# Side-chain edits to a minibinder against orotate phosphoribosyltransferase

Target, orotate phosphoribosyltransferase from the Nitrospinae/Tectomicrobia group: MSAVDPDWEKLRQLLLAKSYAKRKVVLVSGRESDFYVDCRQTTLHGEGARLVGRLFLGRVKASGARAVGGPTLGADPMITAIALTAALEGLDLPAFIIRKETKGHGMGNRIEGMGNLAPGMPVAIVEDVVTTAGSTLSAIEAAQGAKLEVVQVLCLVDREEGGRENLAARGFSLDALYTKTSLLEGRPA

Starting minibinder, 64 residues: NDDYYDTEDEEILAEELDDLIYAIRFALGTPGEKGAKALAANMKVFNKLSKKNKEKVLKALAAQ

Here is the predicted structure of the unmutated complex.
Amino acid sequence: MSAVDPDWEKLRQLLLAKSYAKRKVVLVSGRESDFYVDCRQTTLHGEGARLVGRLFLGRVKASGARAVGGPTLGADPMITAIALTAALEGLDLPAFIIRKETKGHGMGNRIEGMGNLAPGMPVAIVEDVVTTAGSTLSAIEAAQGAKLEVVQVLCLVDREEGGRENLAARGFSLDALYTKTSLLEGRPA
Amino acid sequence: NDDYYDTEDEEILAEELDDLIYAIRFALGTPGEKGAKALAANMKVFNKLSKKNKEKVLKALAAQ
């Protein structure tokens, strides 16, 4: 029988304790919502960063990606944790940061850390939270514009708000460590 | 229960609106049934927005 990784459950509990707040819901619609998550309270926590590094590195190694990056700011602590964890295992896995697109400047050079990368390099794109995935798609375009090959899209929490569909429409499969459902309910035995 | 908002909560809301704006643009640029299906999913989110936030999204889309 396949058991849930203990670190997966530890990180789920940390997200529930630090990042999830039903009564702190930001009202996007002007209506109450019963789900809100600010993953940064976990990813900027030392144990959170440790768990993210371990759990995501396993997925990154399986994909063949040679670097990890994501849109600032939410991804920044995550990609750093993954790269550090890789280094501690003797694996060279550079990180990169994708800046927000600025109005009127188009694509520009939006990537920090390009000196550690090479054209054609297979990369993973990492997010903390996916809602509708617009920022994720923008980050993918920036990486492709820098001649990187996006082979993987990962997130900590998929809020199940259309982001998976938006990514799939562009040919990308979202691999979420948690969904809203699995965060709240855990994994069935 | 009280809702507690601070500057970080307002920034997170703004990020979600920007995310939706980009998602709509990508759907509009995606041909065929894949684009239409993505647009329908995004319109479900859009239709739940407050009047104020709908106006922000429409303004941003018009300003392309």

The site on the target includes strands and loops between Arg23 and Tyr36, a loop and helix from Thr131 to Glu141, and another loop and helix from Arg159 to Arg170. All structures and binding effects described here are model predictions, and none is an experimental finding.

Each trial edits the current lead, initially the starting design. Edited positions belong to the binder, and the residues they contact belong to the target.

## The binder's N-terminus and first two helices

Trial 1 makes D3S in the N-terminal loop and F26Y in the first helix. The starting design has no reliable pose, so neither old residue has known contacts. The computed result is weaker binding to the target. The variant also lacks a reliable pose, leaving the decline unexplained, and the lead stands.

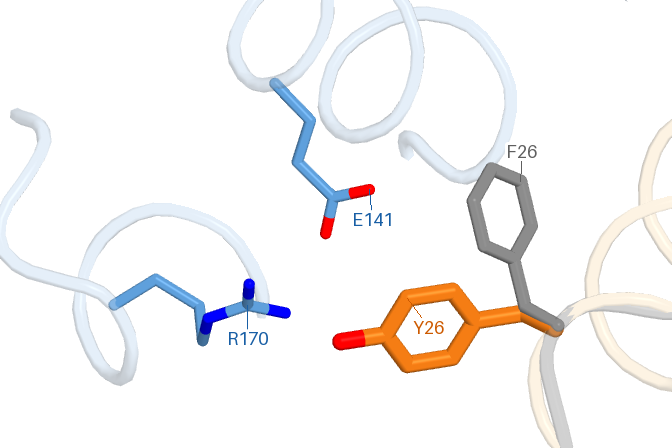
F26Y near target Glu141 and Arg170, with the old binder laid onto the new pose; close-ups show old side chains in gray, new ones in orange and target residues in blue. Each close-up shows one of several predicted models, with close polar atoms joined by dashes; the text goes by what most predictions agree on, which may be fewer bonds.

Trial 2 makes G29A in the first helix and K34E in the second, again without known contacts. Against the current lead, the pair likely ties on predicted binding. Its placement remains uncertain, and neither edit is kept.

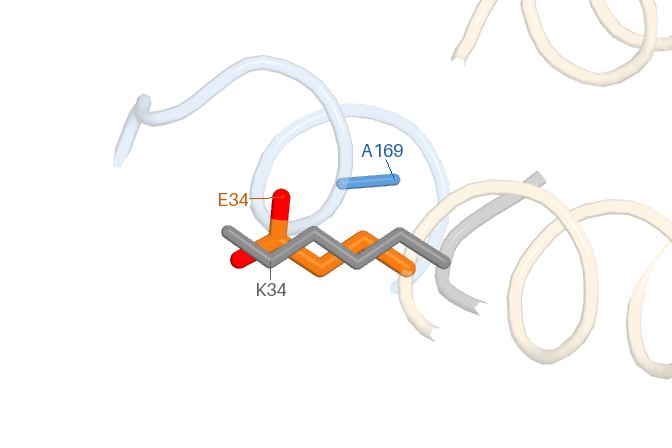
K34E near target Ala169.

Trial 3 combines D6V in the N-terminal strand, E11R in the following loop, Y22H in the first helix and A41V in the second, all from the same unsettled start. These edits are predicted to stabilize the complex, and all are carried forward. A defined pose emerges, with His22 against target Gly134 and Val41 against Gly162 and Glu165. Val6 has no steady contact, and Arg11 lies near the like-charged Arg40. Glycines expose backbone that a side chain can cover closely, which may favor His22 and Val41, but no edit can be credited individually.

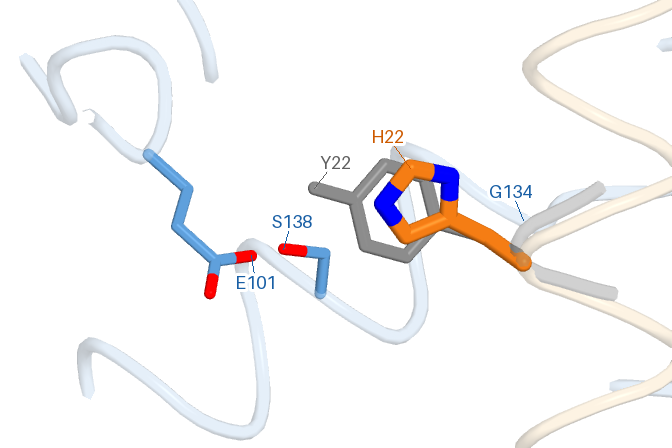
Y22H with target Glu101, Gly134 and Ser138.

## The target helix bearing Asn166 and Arg170

Trial 4 makes T30Y and V41N. Thr30, in the loop between the first two helices, packs against target Arg170 and hydrogen-bonds to it, while Val41 rests on Gly162 and Glu165. Computed binding is weaker, and the pair is dropped. Tyr30 keeps the packing without the hydrogen bond, and Asn41 only grazes Glu165 and Asn166. A displaced hydroxyl or the loss of a compact nonpolar contact could each be responsible.

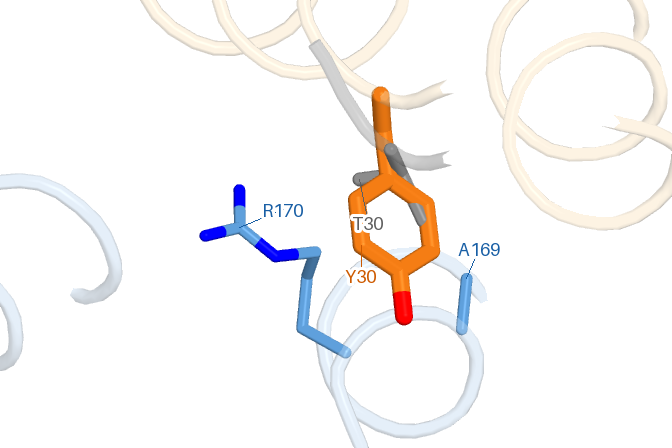
T30Y with target Ala169 and Arg170.

Trial 5 makes K34Q and A38V in the second helix. Lys34 lies against target Ala169, and Ala38 brushes Asn166 and Ala169. Against the current lead, the pair likely loses by a wide margin on predicted binding and is discarded. No dependable pose remains. A branched valine may crowd the meeting helices, though its effect is not separated from that of Gln34.

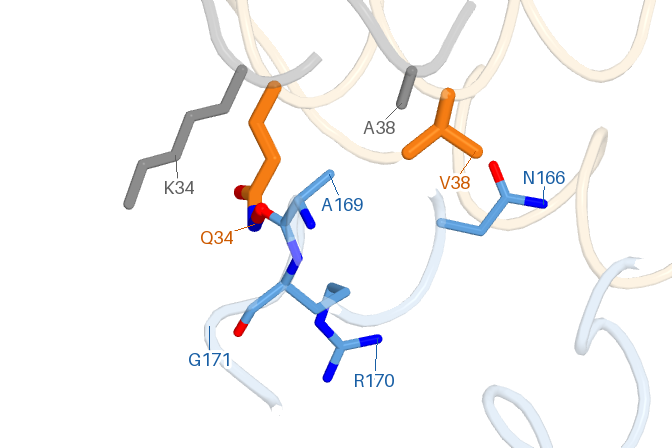
K34Q and A38V with target Asn166, Ala169, Arg170 and Gly171.

## The target segment from Thr131 to Glu141

Trial 6 combines I12E, D19E, H22A and F26A. Ile12, in a loop, contacts target Tyr36. In the first helix, His22 covers Gly134, and Phe26 lies across Leu137, Ser138, Glu141 and Arg170. Asp19 hydrogen-bonds to Thr131, Thr132 and Ser135, and to the backbone from Thr132 through Ser135. The edits are predicted to destabilize the complex severely, and the lead stands. The pose becomes uncertain. The alanines remove ring surfaces, and the longer glutamate may overshoot the cradle of hydrogen-bond donors that holds Asp19.

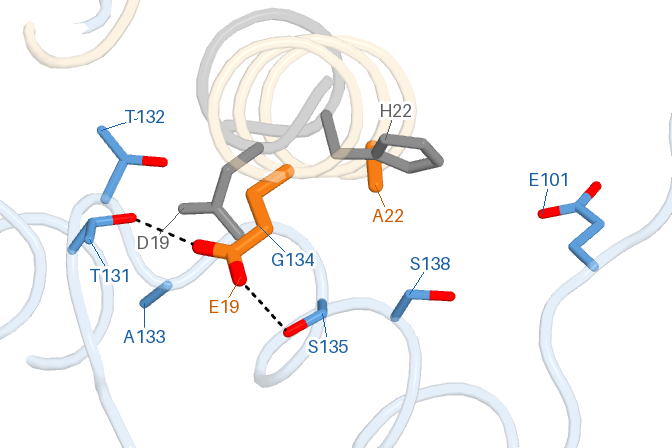
D19E and H22A with target Glu101, Thr131 through Ser135, and Ser138.

Trial 7 makes L13R, E16K, D19E and K34F. Leu13, in a loop, contacts target Leu27 and Val28. Glu16, in the first helix, forms a salt bridge with Arg159 close to the like-charged Glu161. Asp19 holds its hydrogen-bond network, and Lys34 meets Ala169. Computed binding is much weaker, so the set is dropped. Again no reliable pose is found. Lys16 would face Arg159 with a repelling charge, and D19E may disturb the network, but neither is isolated.

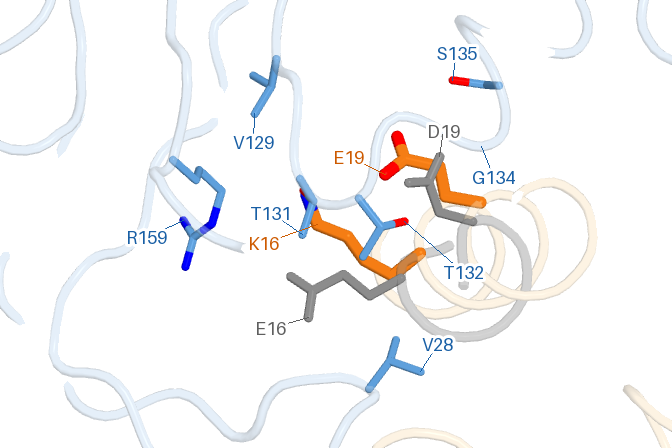
D19E and E16K with target Val28, Val129, Thr131, Thr132, Gly134, Ser135 and Arg159.

Trial 8 makes G29K at the end of the first helix, where the glycine only skims target Arg170. Against the current lead, it likely wins on predicted binding and is carried forward. Lys29 forms a salt bridge with Glu141, while Phe26 loses its contact with Arg170. The gain probably comes from a long, positive side chain reaching an acid that glycine could not engage.

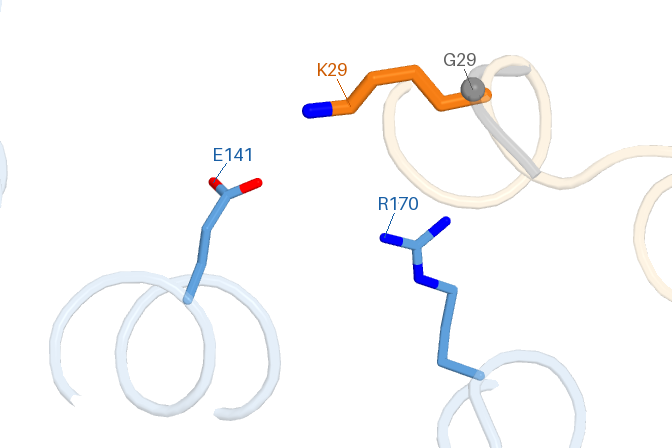
G29K with target Glu141 and Arg170.

Trial 9 combines E16D, F26Y and L49A. Glu16 pairs with target Arg159, Phe26 covers Leu137, Ser138 and Glu141, and Leu49, in the loop after the second helix, has no steady partner. The predicted outcome is a strongly destabilized complex, and the edits are set aside. The pose is no longer defined. Aspartate may be too short for the salt bridge, or the tyrosine hydroxyl may fit poorly in the phenyl ring's patch.

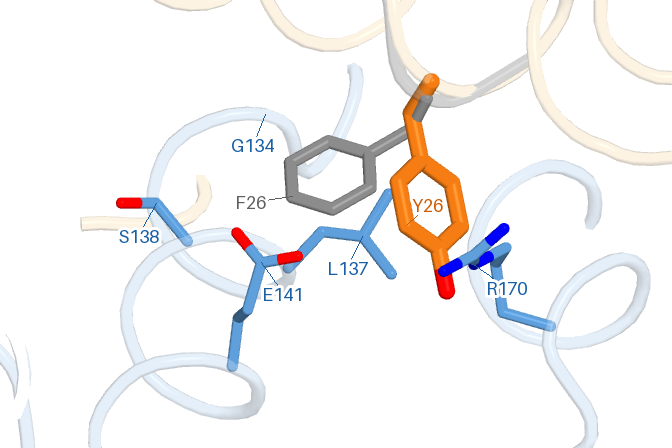
F26Y with target Gly134, Leu137, Ser138, Glu141 and Arg170, the variant laid onto the earlier design's pose.

## The target's Val28 region and Thr132

Trial 10 makes L49Y alone, replacing the leucine that lacks a steady target contact. Computed binding is essentially unaltered, so the lead stands. Tyr49 packs against target Arg31 and hydrogen-bonds to it. Binder Arg11 and Glu15 gain salt bridges with Asp38 and Arg40, respectively, and Phe26 regains Arg170. These added contacts do not explain the tie.

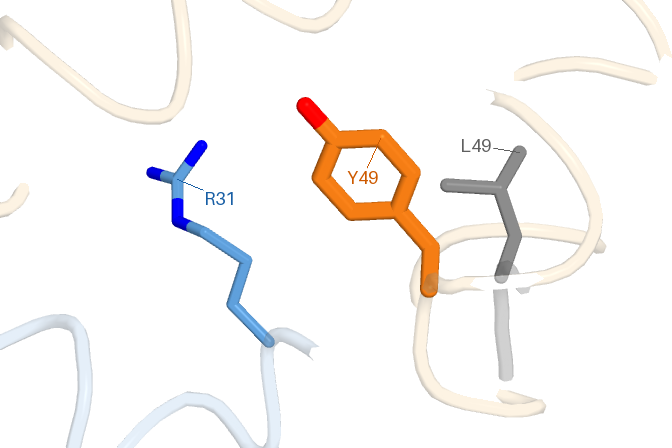
L49Y with target Arg31.

Trial 11 makes A23G, F26Y and L49N. Ala23, in the first helix, rests on target Thr132, Phe26 covers its patch around Leu137, and Leu49 has no steady partner. Against the current lead, the set likely loses heavily on predicted binding and is dropped. It has no dependable pose. Glycine removes a packing methyl group and may loosen the helix. F26Y is shared with trial 9, which casts suspicion on it without establishing blame.

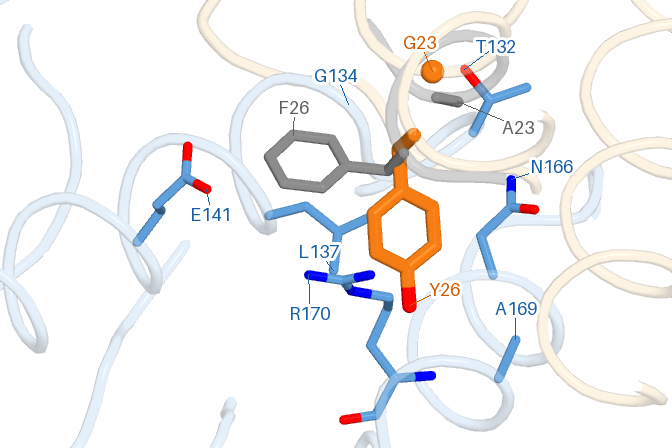
F26Y and A23G with target Thr132, Gly134, Leu137, Glu141, Asn166, Ala169 and Arg170, the variant laid onto the earlier design's pose.

Trial 12 makes V45K and S50T. Val45, in the second helix, contacts target Thr132, and Ser50, in the following loop, hydrogen-bonds to the backbone of Ser29. The pair is predicted to stabilize the complex, and both edits are kept. Lys45 retains the Thr132 contact and adds a salt bridge with Glu161, while Thr50 makes a backbone-to-backbone hydrogen bond with Val28. Lysine plausibly suits this spot because its hydrocarbon stem packs while its tip pairs with the acid, though S50T may contribute.

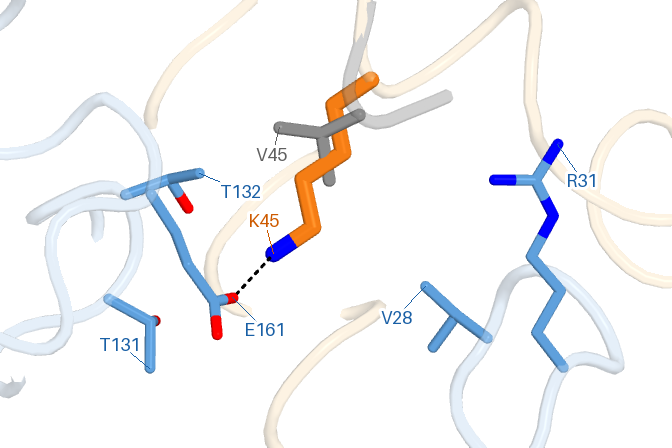
V45K with target Val28, Arg31, Thr131, Thr132 and Glu161.

## The target's Leu27–Val28 and Ala169–Arg170 patches

Trial 13 makes L20I and T30V. Leu20, in the first helix, lightly touches target Thr132, and Thr30 packs and hydrogen-bonds with Arg170. Computed binding is much weaker, and the lead stands. Ile20 grazes Val28 and Thr132, and Val30 keeps the packing but cannot form the side-chain hydrogen bond. New contacts of binder Asp19 with Thr132 and Phe26 with Arg170 do not compensate. Valine closely matches threonine in shape, so this result and trial 4 suggest that the hydroxyl matters, although both include a second edit.

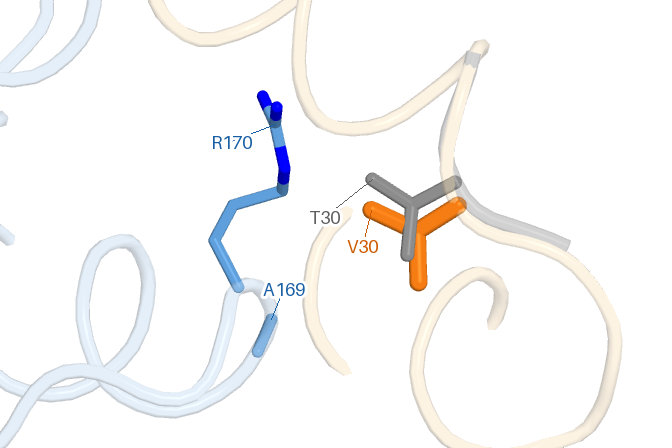
T30V with target Ala169 and Arg170.

Trial 14 makes L13S alone, at the loop residue lying against target Leu27 and Val28. Against the current lead, it likely loses by a large margin on predicted binding and is not kept. The pose becomes unreliable. In this background, a small polar serine apparently cannot replace the leucine's nonpolar contact.

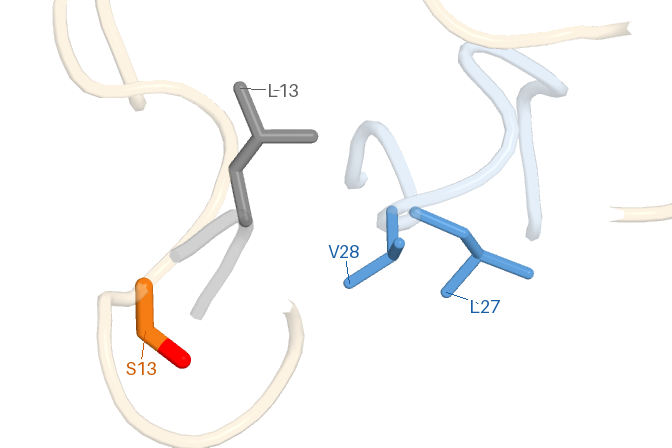
L13S with target Leu27 and Val28.

Trial 15 combines D2S, K34A and N53L. Asp2, near the N-terminus, has no steady partner, Lys34 meets target Ala169, and Asn53, in the third helix, hydrogen-bonds to the Val28 backbone. The edits are predicted to destabilize the complex greatly and are discarded. Ser2 and Leu53 make no steady contact, and Ala34 only brushes Ala169. Binder Leu13 loses Val28 and Ala23 loses Thr132, while Leu20, Phe26 and Lys45 gain contacts and Glu16 moves clear of Glu161. A weakened hold on Val28 may account for the decline.

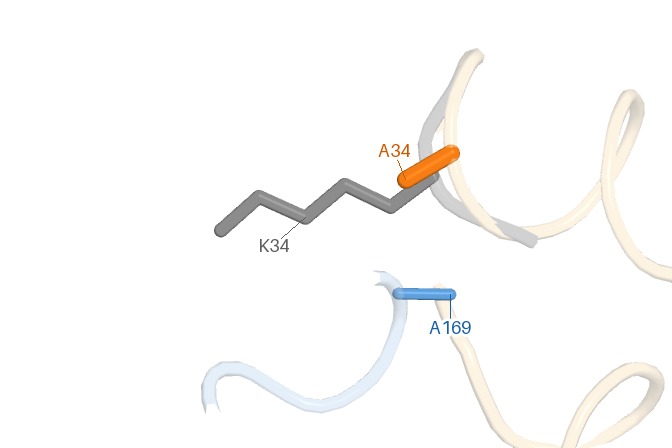
K34A with target Ala169.

Trial 16 combines L13S, K34A and N53L. Leu13 contacts target Leu27 and Val28, Lys34 meets Ala169, and Asn53 bonds to the Val28 backbone. Computed binding is tighter, and all three edits are kept. Ala34 packs against Ala169, while Ser13 and Leu53 have no steady partners. The pose shifts: binder Tyr4 now lies against Arg23 and forms a backbone hydrogen bond with Lys24, which Tyr5 also contacts. Binder Asp9, Ile12 and Leu49 lose their contacts with Arg23, Tyr36 and Val28, respectively.

Each of these edits appeared in a much poorer variant in trial 14 or 15, so their effects seem to depend on context, including possibly the absence of D2S. Releasing both contacts around Val28 may let the binder's N-terminus settle along the target strand.

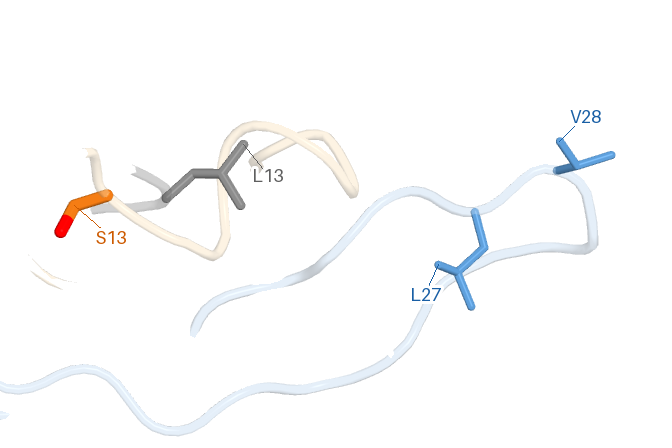
L13S with target Leu27 and Val28.

## The resulting interface

The best design comes from trial 16 and carries D6V, E11R, L13S, Y22H, G29K, K34A, A41V, V45K, S50T and N53L. It has a confidently modelled interface and far better predicted binding than the start.

Final sequence: NDDYYVTEDERISAEELDDLIHAIRFALKTPGEAGAKALAVNMKKFNKLTKKLKEKVLKALAAQ

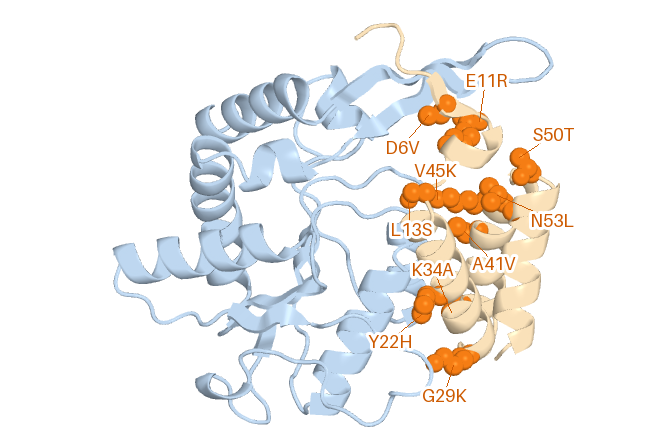
The final complex, with the target in pale blue, the binder in pale orange and side chains that differ from the start as orange spheres.

The predictions favor a first helix anchored by a short acid, Asp19, in the target's Thr131–Ser135 cradle. Alongside it, binder His22 covers Gly134, a small Ala23 meets Thr132, and the nonpolar ring of Phe26 lies on Leu137, Ser138 and Glu141. Long, complementary charges surround this core: binder Glu16 pairs with Arg159, Lys29 with Glu141, and Lys45 with Glu161. The G29K gain is the only one traced to a single edit.

Toward the target's Arg170 helix, the models favor a small hydroxyl-bearing residue at binder position 30, compact side chains at 34, 38 and 41, and Asn42 hydrogen-bonding to Asn166. At the N-terminus, binder Tyr4 and Val6 pair backbones with the target's Lys24–Val26 strand, Tyr5 engages Arg31, and Arg11 forms salt bridges with Glu32 and Asp34.

The predictions disfavor variants that lengthen Asp19, shorten or reverse the charge of Glu16, or replace Phe26 or Thr30, although these changes were only tested alongside others. They also disfavor removing Leu13 on its own; serine is favored there only together with Ala34 and Leu53, in the shifted pose.